A surface made largely of helices and crowded with aspartate and glutamate poses an awkward chemical problem. Carboxylates are well solvated, so a binder that covers them has to compensate for the water it displaces while also fitting the nonpolar side chains between them. Here that surface belonged to a phage tail protein from Pseudomonadota, and the binder was a nanobody (VHH).

Target sequence: MKVEKRTIDALADSLAFHAYHFPGTTCTVAIAVMPDGFVAGTGKSACIDPAQFNSDTGYDIAVENARTDAVNRLWEMEGYRLKQAAKQNTL

Starting nanobody: QVQLVESGGGLVQAGDSLRLSCAASGRTFSIYPMGWFRQAPGKERERVASISITGSRTDYADSVKGRFTISRDNAKRTLYLQMNTLKPEDTAVYYCAARSFSGRTYWGQGTQVTVSS

Predicted complex (target, then binder):
Amino acid sequence: MKVEKRTIDALADSLAFHAYHFPGTTCTVAIAVMPDGFVAGTGKSACIDPAQFNSDTGYDIAVENARTDAVNRLWEMEGYRLKQAAKQNTL
Amino acid sequence: QVQLVESGGGLVQAGDSLRLSCAASGRTFSIYPMGWFRQAPGKERERVASISITGSRTDYADSVKGRFTISRDNAKRTLYLQMNTLKPEDTAVYYCAARSFSGRTYWGQGTQVTVSS
């Protein structure tokens, strides 16, 4: 019994993203949200050199990090679900 | 932030097949929904096909359903369009497109496909 990639891909494709740039900083934070409102992941971007800051880049990096976090968490959650299902079938 | 370069166009006969490729550079390819568009002379640009970030969901214009297949290889940062049973009305410049989270659409330069009868 193993986690199927196509299951995770379908869940990942369902994610919605919301991001916010904190005024006065180079920090943008994003969340990745399942259709039911569950927050599956979070991510941020920040630029050490303020002169390198670009808001569009900040949004895209924060979203990329939130998506990566969500995908890792989805793998973990589906893995745990399968472990619990296998325990219920041990007999 | 992302650059898109199409290739694989050319002159073919009706009924032939072609495979278009779109190489992406810059930002991570895997965060962008992508698609193929085409524009024939004197006509407006039209959507041909679109594909989700993971590739698990696709959509096609009615005029190409069953003949064209969109796919992506995120490890190679490449988008593909397999075009089978080509018709003269498929003659157009084909463009690769990607849409960022910030709402910006990135376009390639286009590749010419010409289908002779």

All structures and binding outcomes below were predicted, with no affinity measurements to back them. Numbering runs sequentially along each chain, without an antibody scheme, and mutations always refer to the nanobody. Each trial was built on and compared with the reference, meaning the best design up to that point.

## Trial 1: CDR1 and CDR3

p.Arg27Gln + p.Phe101Ile underperformed the starting design in silico. Arg27 had formed a salt bridge with target Glu64, while Phe101 had rested against target Phe17, Ala19, Tyr59 and Val63. The variant could not be placed reliably on the target, so the lost charge and the lost ring were both plausible causes.

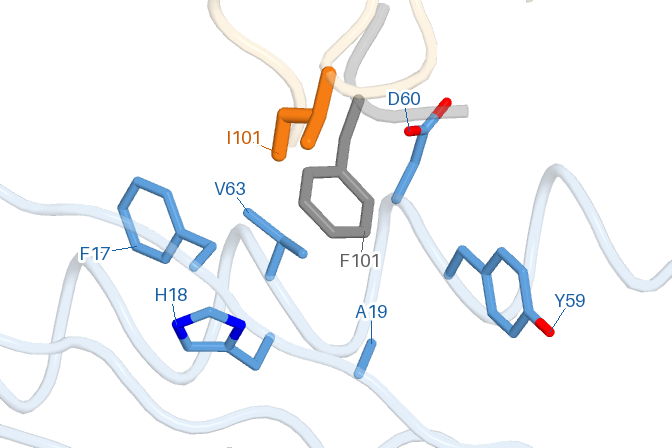
p.Phe101Ile overlaid on the reference pose near target Phe17, Tyr59 and Val63, with the old side chain gray, the new one orange and target residues blue. Here and below, any dashes link polar atoms that lie close in one sampled model; only those that persist from model to model count as bonds in the text.

## Trial 2: Two isoleucines

p.Ile31Ala + p.Ile53Leu was expected to reduce affinity. Ile31 had leaned on target Glu64, and Ile53 had only grazed target Asp13 and Arg67. No dependable pose emerged, but alanine offers less packing surface, and leucine's different branching may have fitted CDR2 less well.

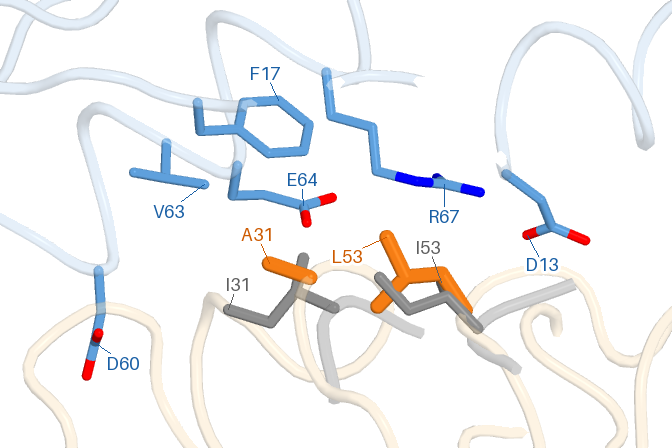
p.Ile31Ala + p.Ile53Leu with target Asp13, Glu64 and Arg67.

## Trial 3: All three loops

The combination p.Ile31Tyr + p.Thr54Tyr + p.Gly55Asp + p.Phe101Met underperformed in silico. Thr54 had hydrogen-bonded to target Asp13, with Gly55 close by. The new contacts were unresolved, though a bulky ring and an added carboxylate might have suited that acidic spot poorly. The Phe101 ring was also removed again.

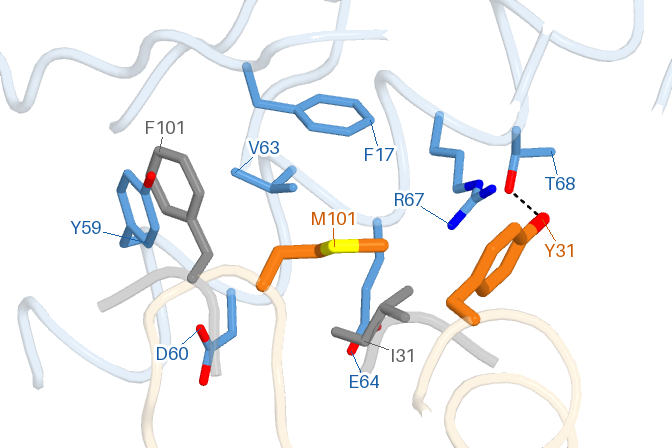
p.Phe101Met + p.Ile31Tyr among target Phe17, Tyr59, Val63 and Glu64.

## Trial 4: Arg27 and peripheral positions

Affinity was expected to fall with p.Arg27Trp + p.Ile53Glu + p.Gly55His + p.Ser100Asn. Only Arg27 had made substantial contacts, with target Ile61 and Glu64. Tryptophan could not retain its salt bridge, and Glu53 may have been repelled by target Asp13, but there was no trustworthy pose to check either idea.

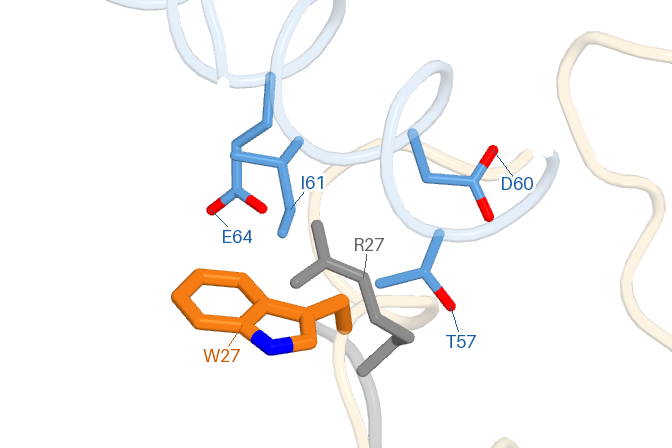
p.Arg27Trp beside target Ile61 and Glu64.

## Trial 5: Hydrophobic residues in CDR1

p.Phe29Trp + p.Ile31Leu outperformed the starting design in silico and became the reference. Position 29 had no persistent target contact before or after, and Leu31 lay against target Glu64 as isoleucine had.

The gains appeared elsewhere. The nanobody's Tyr32 hydrogen-bonded to target Glu64, its Phe101 reached that same glutamate, and its Ser102 added a hydrogen bond to target Asp60. This suggested an indirect effect on how the loops sat, which could not be assigned to either mutation alone.

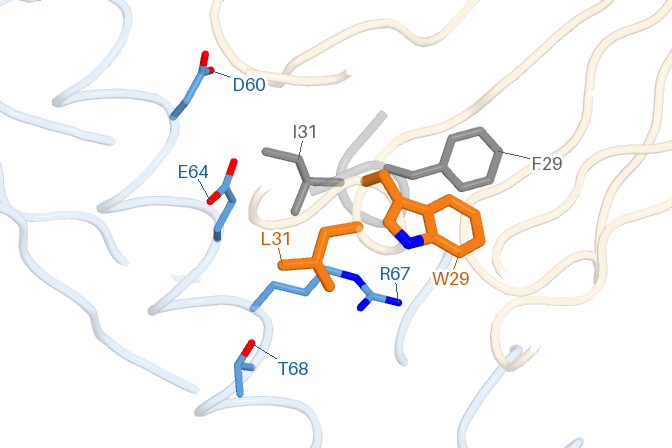
p.Ile31Leu + p.Phe29Trp near target Asp60, Glu64 and Arg67.

## Trial 6: Ile53 and CDR3

p.Ile53Lys + p.Phe101Ile + p.Ser102Asn was expected to reduce affinity sharply. In the reference, Ile53 lay against target Arg67, Phe101 covered the hydrophobic patch, and Ser102 hydrogen-bonded to target Asp60. The variant's placement was uncertain. Lysine may have met repulsion from that arginine, while the other mutations could have loosened CDR3.

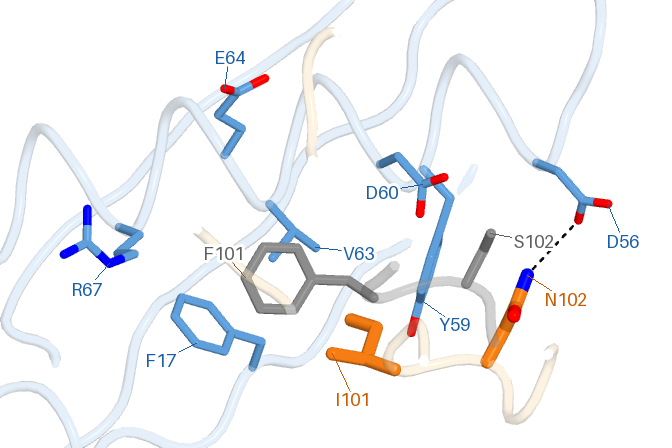
p.Phe101Ile + p.Ser102Asn with target Phe17, Asp56, Tyr59 and Asp60.

## Trial 7: Thr54 and Arg57

In silico, p.Thr54Lys + p.Arg57Tyr underperformed the reference. Both original residues had hydrogen-bonded to target Asp13, Arg57 to its main chain. No reliable complex was obtained. Lysine may simply have been too long for position 54, despite its complementary charge.

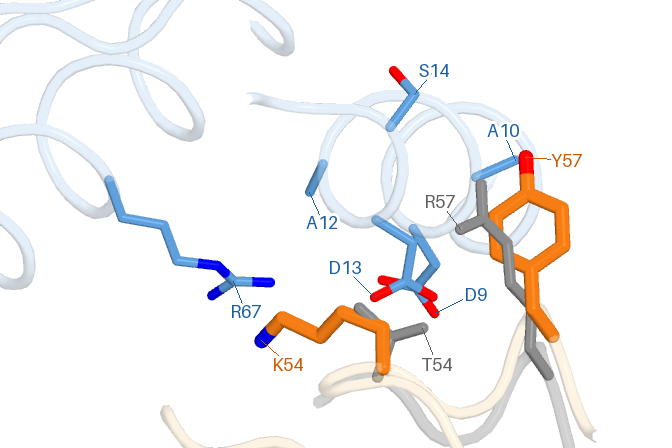
p.Thr54Lys + p.Arg57Tyr beside target Asp9, Ala10 and Asp13.

## Trial 8: CDR1 and CDR2

p.Tyr32Asn + p.Pro33Asp + p.Thr54Ala + p.Ser56Gly underperformed badly in silico. It removed the hydroxyls of Tyr32, which had bonded to target Glu64, and of Thr54 and Ser56, which had bonded to target Asp13. Pro33 had no lasting contact but may have supported the loop's shape. Without a credible pose, these explanations stayed tentative.

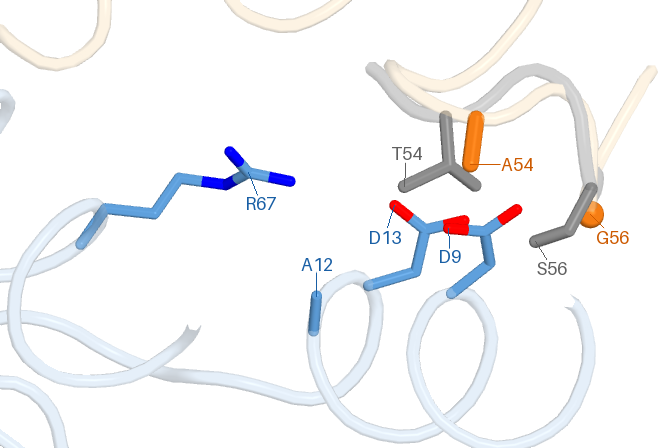
p.Thr54Ala + p.Ser56Gly superimposed on the reference pose near target Asp9 and Asp13.

## Trial 9: CDR2 and the CDR3 arginines

A large reduction in affinity was expected from p.Thr54Ala + p.Ser56Gly + p.Arg99Gly + p.Arg104Lys. Arg99 had made no consistent contact, and Arg104 had only brushed target Asn54 and Asp56. Suspicion therefore fell on the recurring CDR2 pair, although the binding mode was unresolved and Gly99 could also have made CDR3 too flexible.

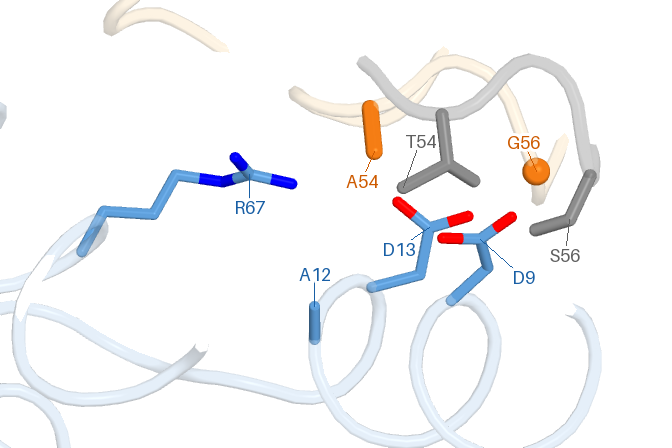
p.Thr54Ala + p.Ser56Gly with target Asp9, Ala12 and Asp13.

## Trial 10: Polar to nonpolar

p.Ser30Val + p.Tyr32Phe + p.Arg57Phe was expected to enhance affinity, and all three mutations were carried forward. Val30 came into light contact with target Asp60 and Glu64, where serine had made no steady contact. Phe32 gave up the hydrogen bond to target Glu64 and settled against target Asp60. Phe57 still covered target Asp13, without arginine's hydrogen bond.

Nearby, the nanobody's Thr54 and Ser56 gained hydrogen bonds to target Asp9 and Asp13, respectively, while its Arg27 and Thr28 lost their interactions with target Glu64. Nonpolar packing and a better seated CDR2 apparently outweighed those losses, salt bridge included.

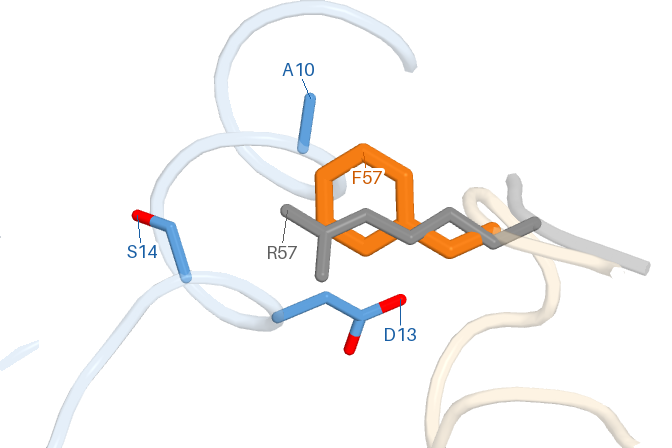
p.Arg57Phe beside target Ala10, Asp13 and Ser14.

## Trial 11: Two reversions

Restoring the original aromatics with p.Trp29Phe + p.Phe32Tyr underperformed in silico. Trp29 had by now come to rest on target Ile61 and Glu64, contacts that phenylalanine did not maintain. Tyr32 lost the packing against target Asp60 and only skimmed Glu64. The nanobody's Arg27 salt bridge returned, again suggesting that CDR1 packing mattered more than this charge pair.

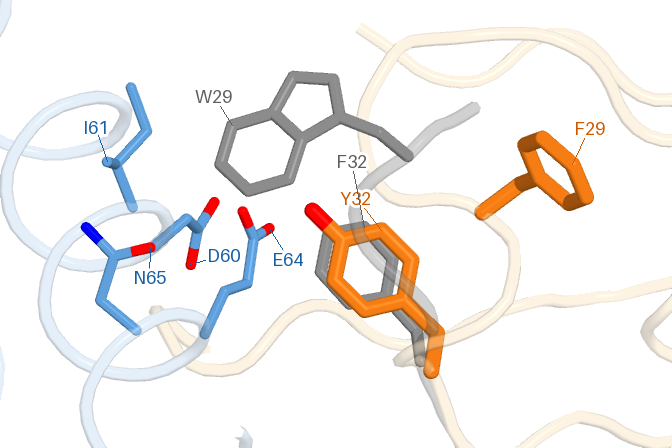
p.Phe32Tyr + p.Trp29Phe near target Asp60, Ile61 and Glu64.

## Trial 12: Pro33 and the CDR2 hydroxyls

p.Pro33Asp + p.Thr54Ala + p.Ser56Gly was expected to reduce affinity greatly. Ala54 and Gly56 kept their main-chain hydrogen bonds to target Asp13, but lost the side-chain bonds to it and to the backbone of target Asp9. Position 56 also lost its packing on target Ala10. Those losses could have explained the result, although Asp33, which made no stable contact, might have disturbed the nanobody itself.

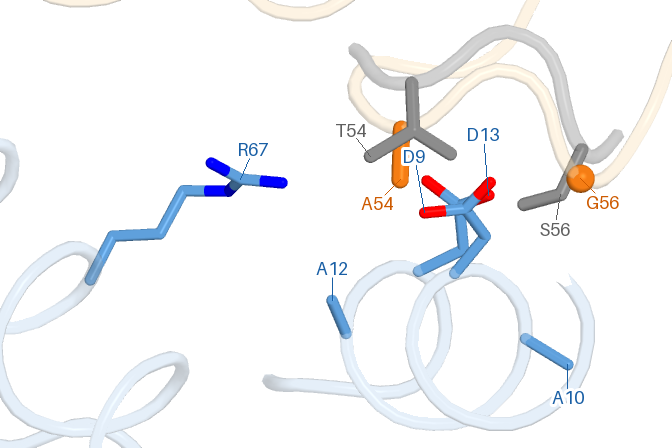
p.Thr54Ala + p.Ser56Gly facing target Asp9, Ala10 and Asp13.

## Trial 13: Thr54 and Phe101

The pair p.Thr54Gly + p.Phe101Tyr underperformed in silico. Tyr101 preserved phenylalanine's contacts and added target Glu64, whereas Gly54 lost contact with target Asp9 and kept only a main-chain bond to Asp13. That pointed toward position 54, though partly burying the tyrosine hydroxyl could also have carried a cost.

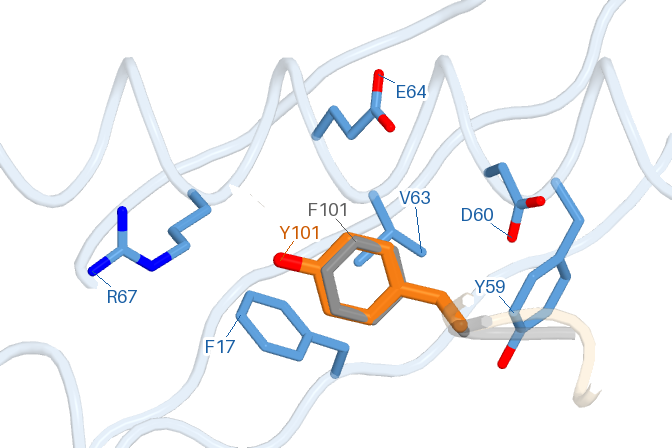
p.Phe101Tyr among target Phe17, Tyr59, Val63 and Glu64.

## Trial 14: Val30 and CDR2

p.Val30Leu + p.Ile53Gln + p.Thr54Asn + p.Phe57Leu underperformed by a wide margin in silico. Val30 had been peripheral, but Ile53 had contacted target Arg67, and Thr54 and Phe57 had both lain against target Asp13. Two new amides and the loss of a ring may have spoiled that fit, though the variant could not be positioned with confidence.

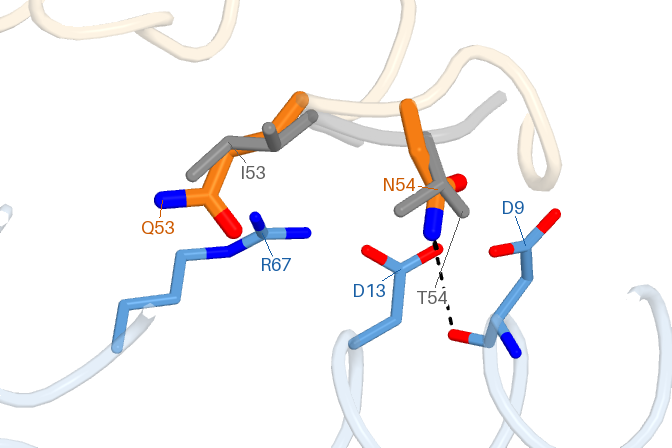
p.Thr54Asn + p.Ile53Gln with target Asp9, Asp13 and Arg67.

## Trial 15: One mutation per loop

Affinity was expected to drop steeply with p.Phe32Asn + p.Ser56Asp + p.Ser102Thr. Phe32 and Ser102 had both engaged target Asp60, and Ser56 had hydrogen-bonded to target Asp9 and Asp13. A carboxylate beside those two acids was a likely source of repulsion, but it was not tested alone and no convincing pose was found.

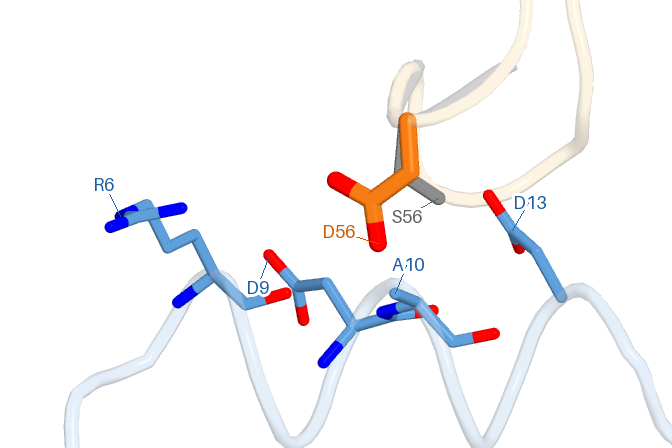
p.Ser56Asp overlaid on the reference pose near target Asp9, Ala10 and Asp13.

## Trial 16: The CDR2 tip and Arg99

p.Thr54Ser + p.Gly55Ser + p.Ser56Ala + p.Arg99Gln outperformed the reference in silico and replaced it. Positions 54 and 56 lost their side-chain hydrogen bonds, but Ser54 still touched target Asp9, and Ala56 nestled against target Asp9, Ala10 and Asp13. The nanobody's Ile53 and Ser55 gained main-chain bonds to target Asp13, so the whole backbone from 53 to 56 now engaged that residue. Position 99 still had no steady contact.

Consecutive backbone NH groups are a familiar way to cradle a carboxylate, and they may have made the hydroxyl bonds dispensable. The poor showing of the Ala54/Gly56 variants was thus probably about more than missing hydroxyls, perhaps involving glycine's flexibility, lost packing or the accompanying mutations.

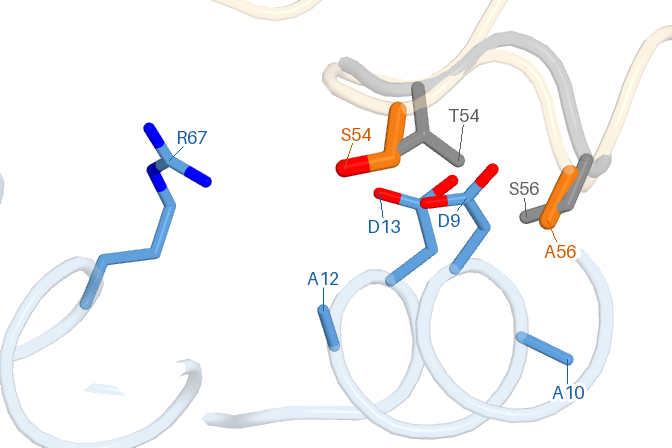
p.Thr54Ser + p.Ser56Ala beside target Asp9, Ala10 and Asp13.

## Trial 17: Hydrophobic exchanges

p.Leu31Ile + p.Phe32Val + p.Ile53Met + p.Phe57Ile was expected to reduce affinity substantially. Leu31 had been a marginal contact, while Phe32, Ile53 and Phe57 had rested on target Asp60, Arg67 and Asp13, respectively. The new arrangement was undetermined. Since every replacement was nonpolar, shape seemed to matter beyond hydrophobicity alone.

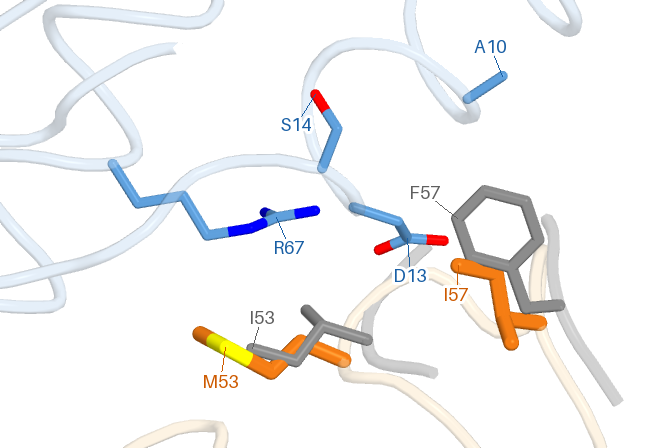
p.Ile53Met + p.Phe57Ile near target Asp13, Ser14 and Arg67.

## Trial 18: Three small polar residues

In silico, p.Thr28His + p.Ser52Tyr + p.Ser100Thr underperformed severely. Position 28 shifted from target Ile61 to target Thr57, and position 100 still only grazed target Asp60. Tyr52 stayed against target Asp13 but lost serine's hydrogen bond. The nanobody's Ile53 also lost its bond to that aspartate, although Ser54 gained one. The large ring plausibly distorted the CDR2 cradle.

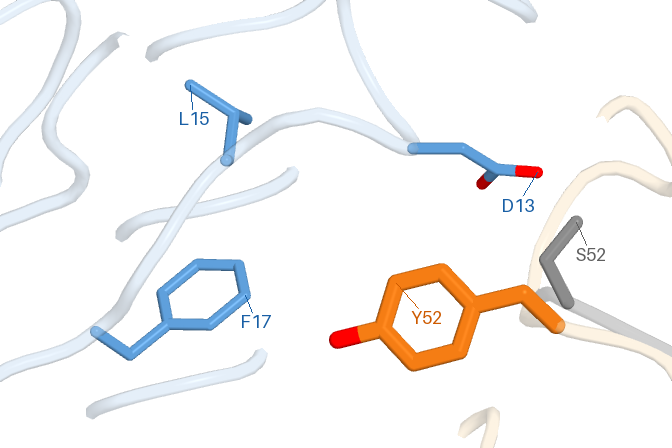
p.Ser52Tyr with target Asp13, Leu15 and Phe17.

## Trial 19: Larger side chains

p.Ser52Arg + p.Ser55Asn + p.Ala56Thr + p.Ser102Tyr was expected to reduce affinity markedly. The first three positions had surrounded target Asp13, while Ser102 had sat against target Asp56 and Tyr59. Crowding at these close contacts was a reasonable guess, with no reliable pose to confirm it.

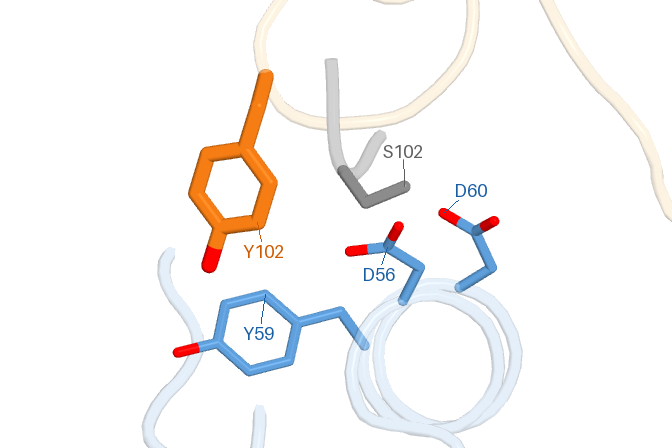
p.Ser102Tyr superimposed on the reference pose beside target Asp56, Tyr59 and Asp60.

## The resulting design

The best design overall came from trial 16 and combined the mutations of trials 5, 10 and 16. It far outperformed the starting nanobody in silico, although confidence in its predicted interface was only moderate.

Final sequence: QVQLVESGGGLVQAGDSLRLSCAASGRTWVLFPMGWFRQAPGKERERVASISISSAFTDYADSVKGRFTISRDNAKRTLYLQMNTLKPEDTAVYYCAAQSFSGRTYWGQGTQVTVSS

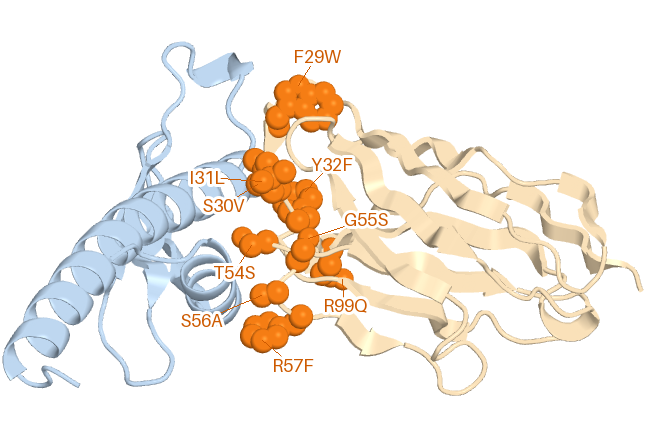
The final complex, with the target pale blue, the nanobody pale orange and side chains that differ from the start shown as orange spheres.

Around target Asp13, the predictions favored a compact CDR2 that supplied hydrogen bonds from Ser52 and from the backbone of residues 53 to 56. Small side chains suited the tip (Ser54, Ser55 and Ala56), flanked by Ile53 against target Arg67 and an aromatic Phe57 over the aspartate.

Around target Asp60, they favored main-chain hydrogen bonds from Phe101 and a small Ser102, with the phenyl ring against target Phe17 and Val63. The nanobody's Arg104 added a salt bridge to target Asp56. CDR1 did best with Trp29, Val30, Leu31 and Phe32, a nonpolar stretch in which Val30 and Phe32 joined Thr28 to cover target Asp60, Ile61 and Glu64.

The predictions disfavored variants with bulky residues at 52 or 54, glycine at 54 or 56, new carboxylates in CDR2, or nonaromatic replacements for the phenylalanines at 32, 57 and 101. Because mutations always came in groups, these were trends and not isolated effects. Acidic as the site was, no variant that put a new lysine or arginine into CDR2 came out ahead, and the predictions favored close packing and backbone hydrogen bonds to its aspartates.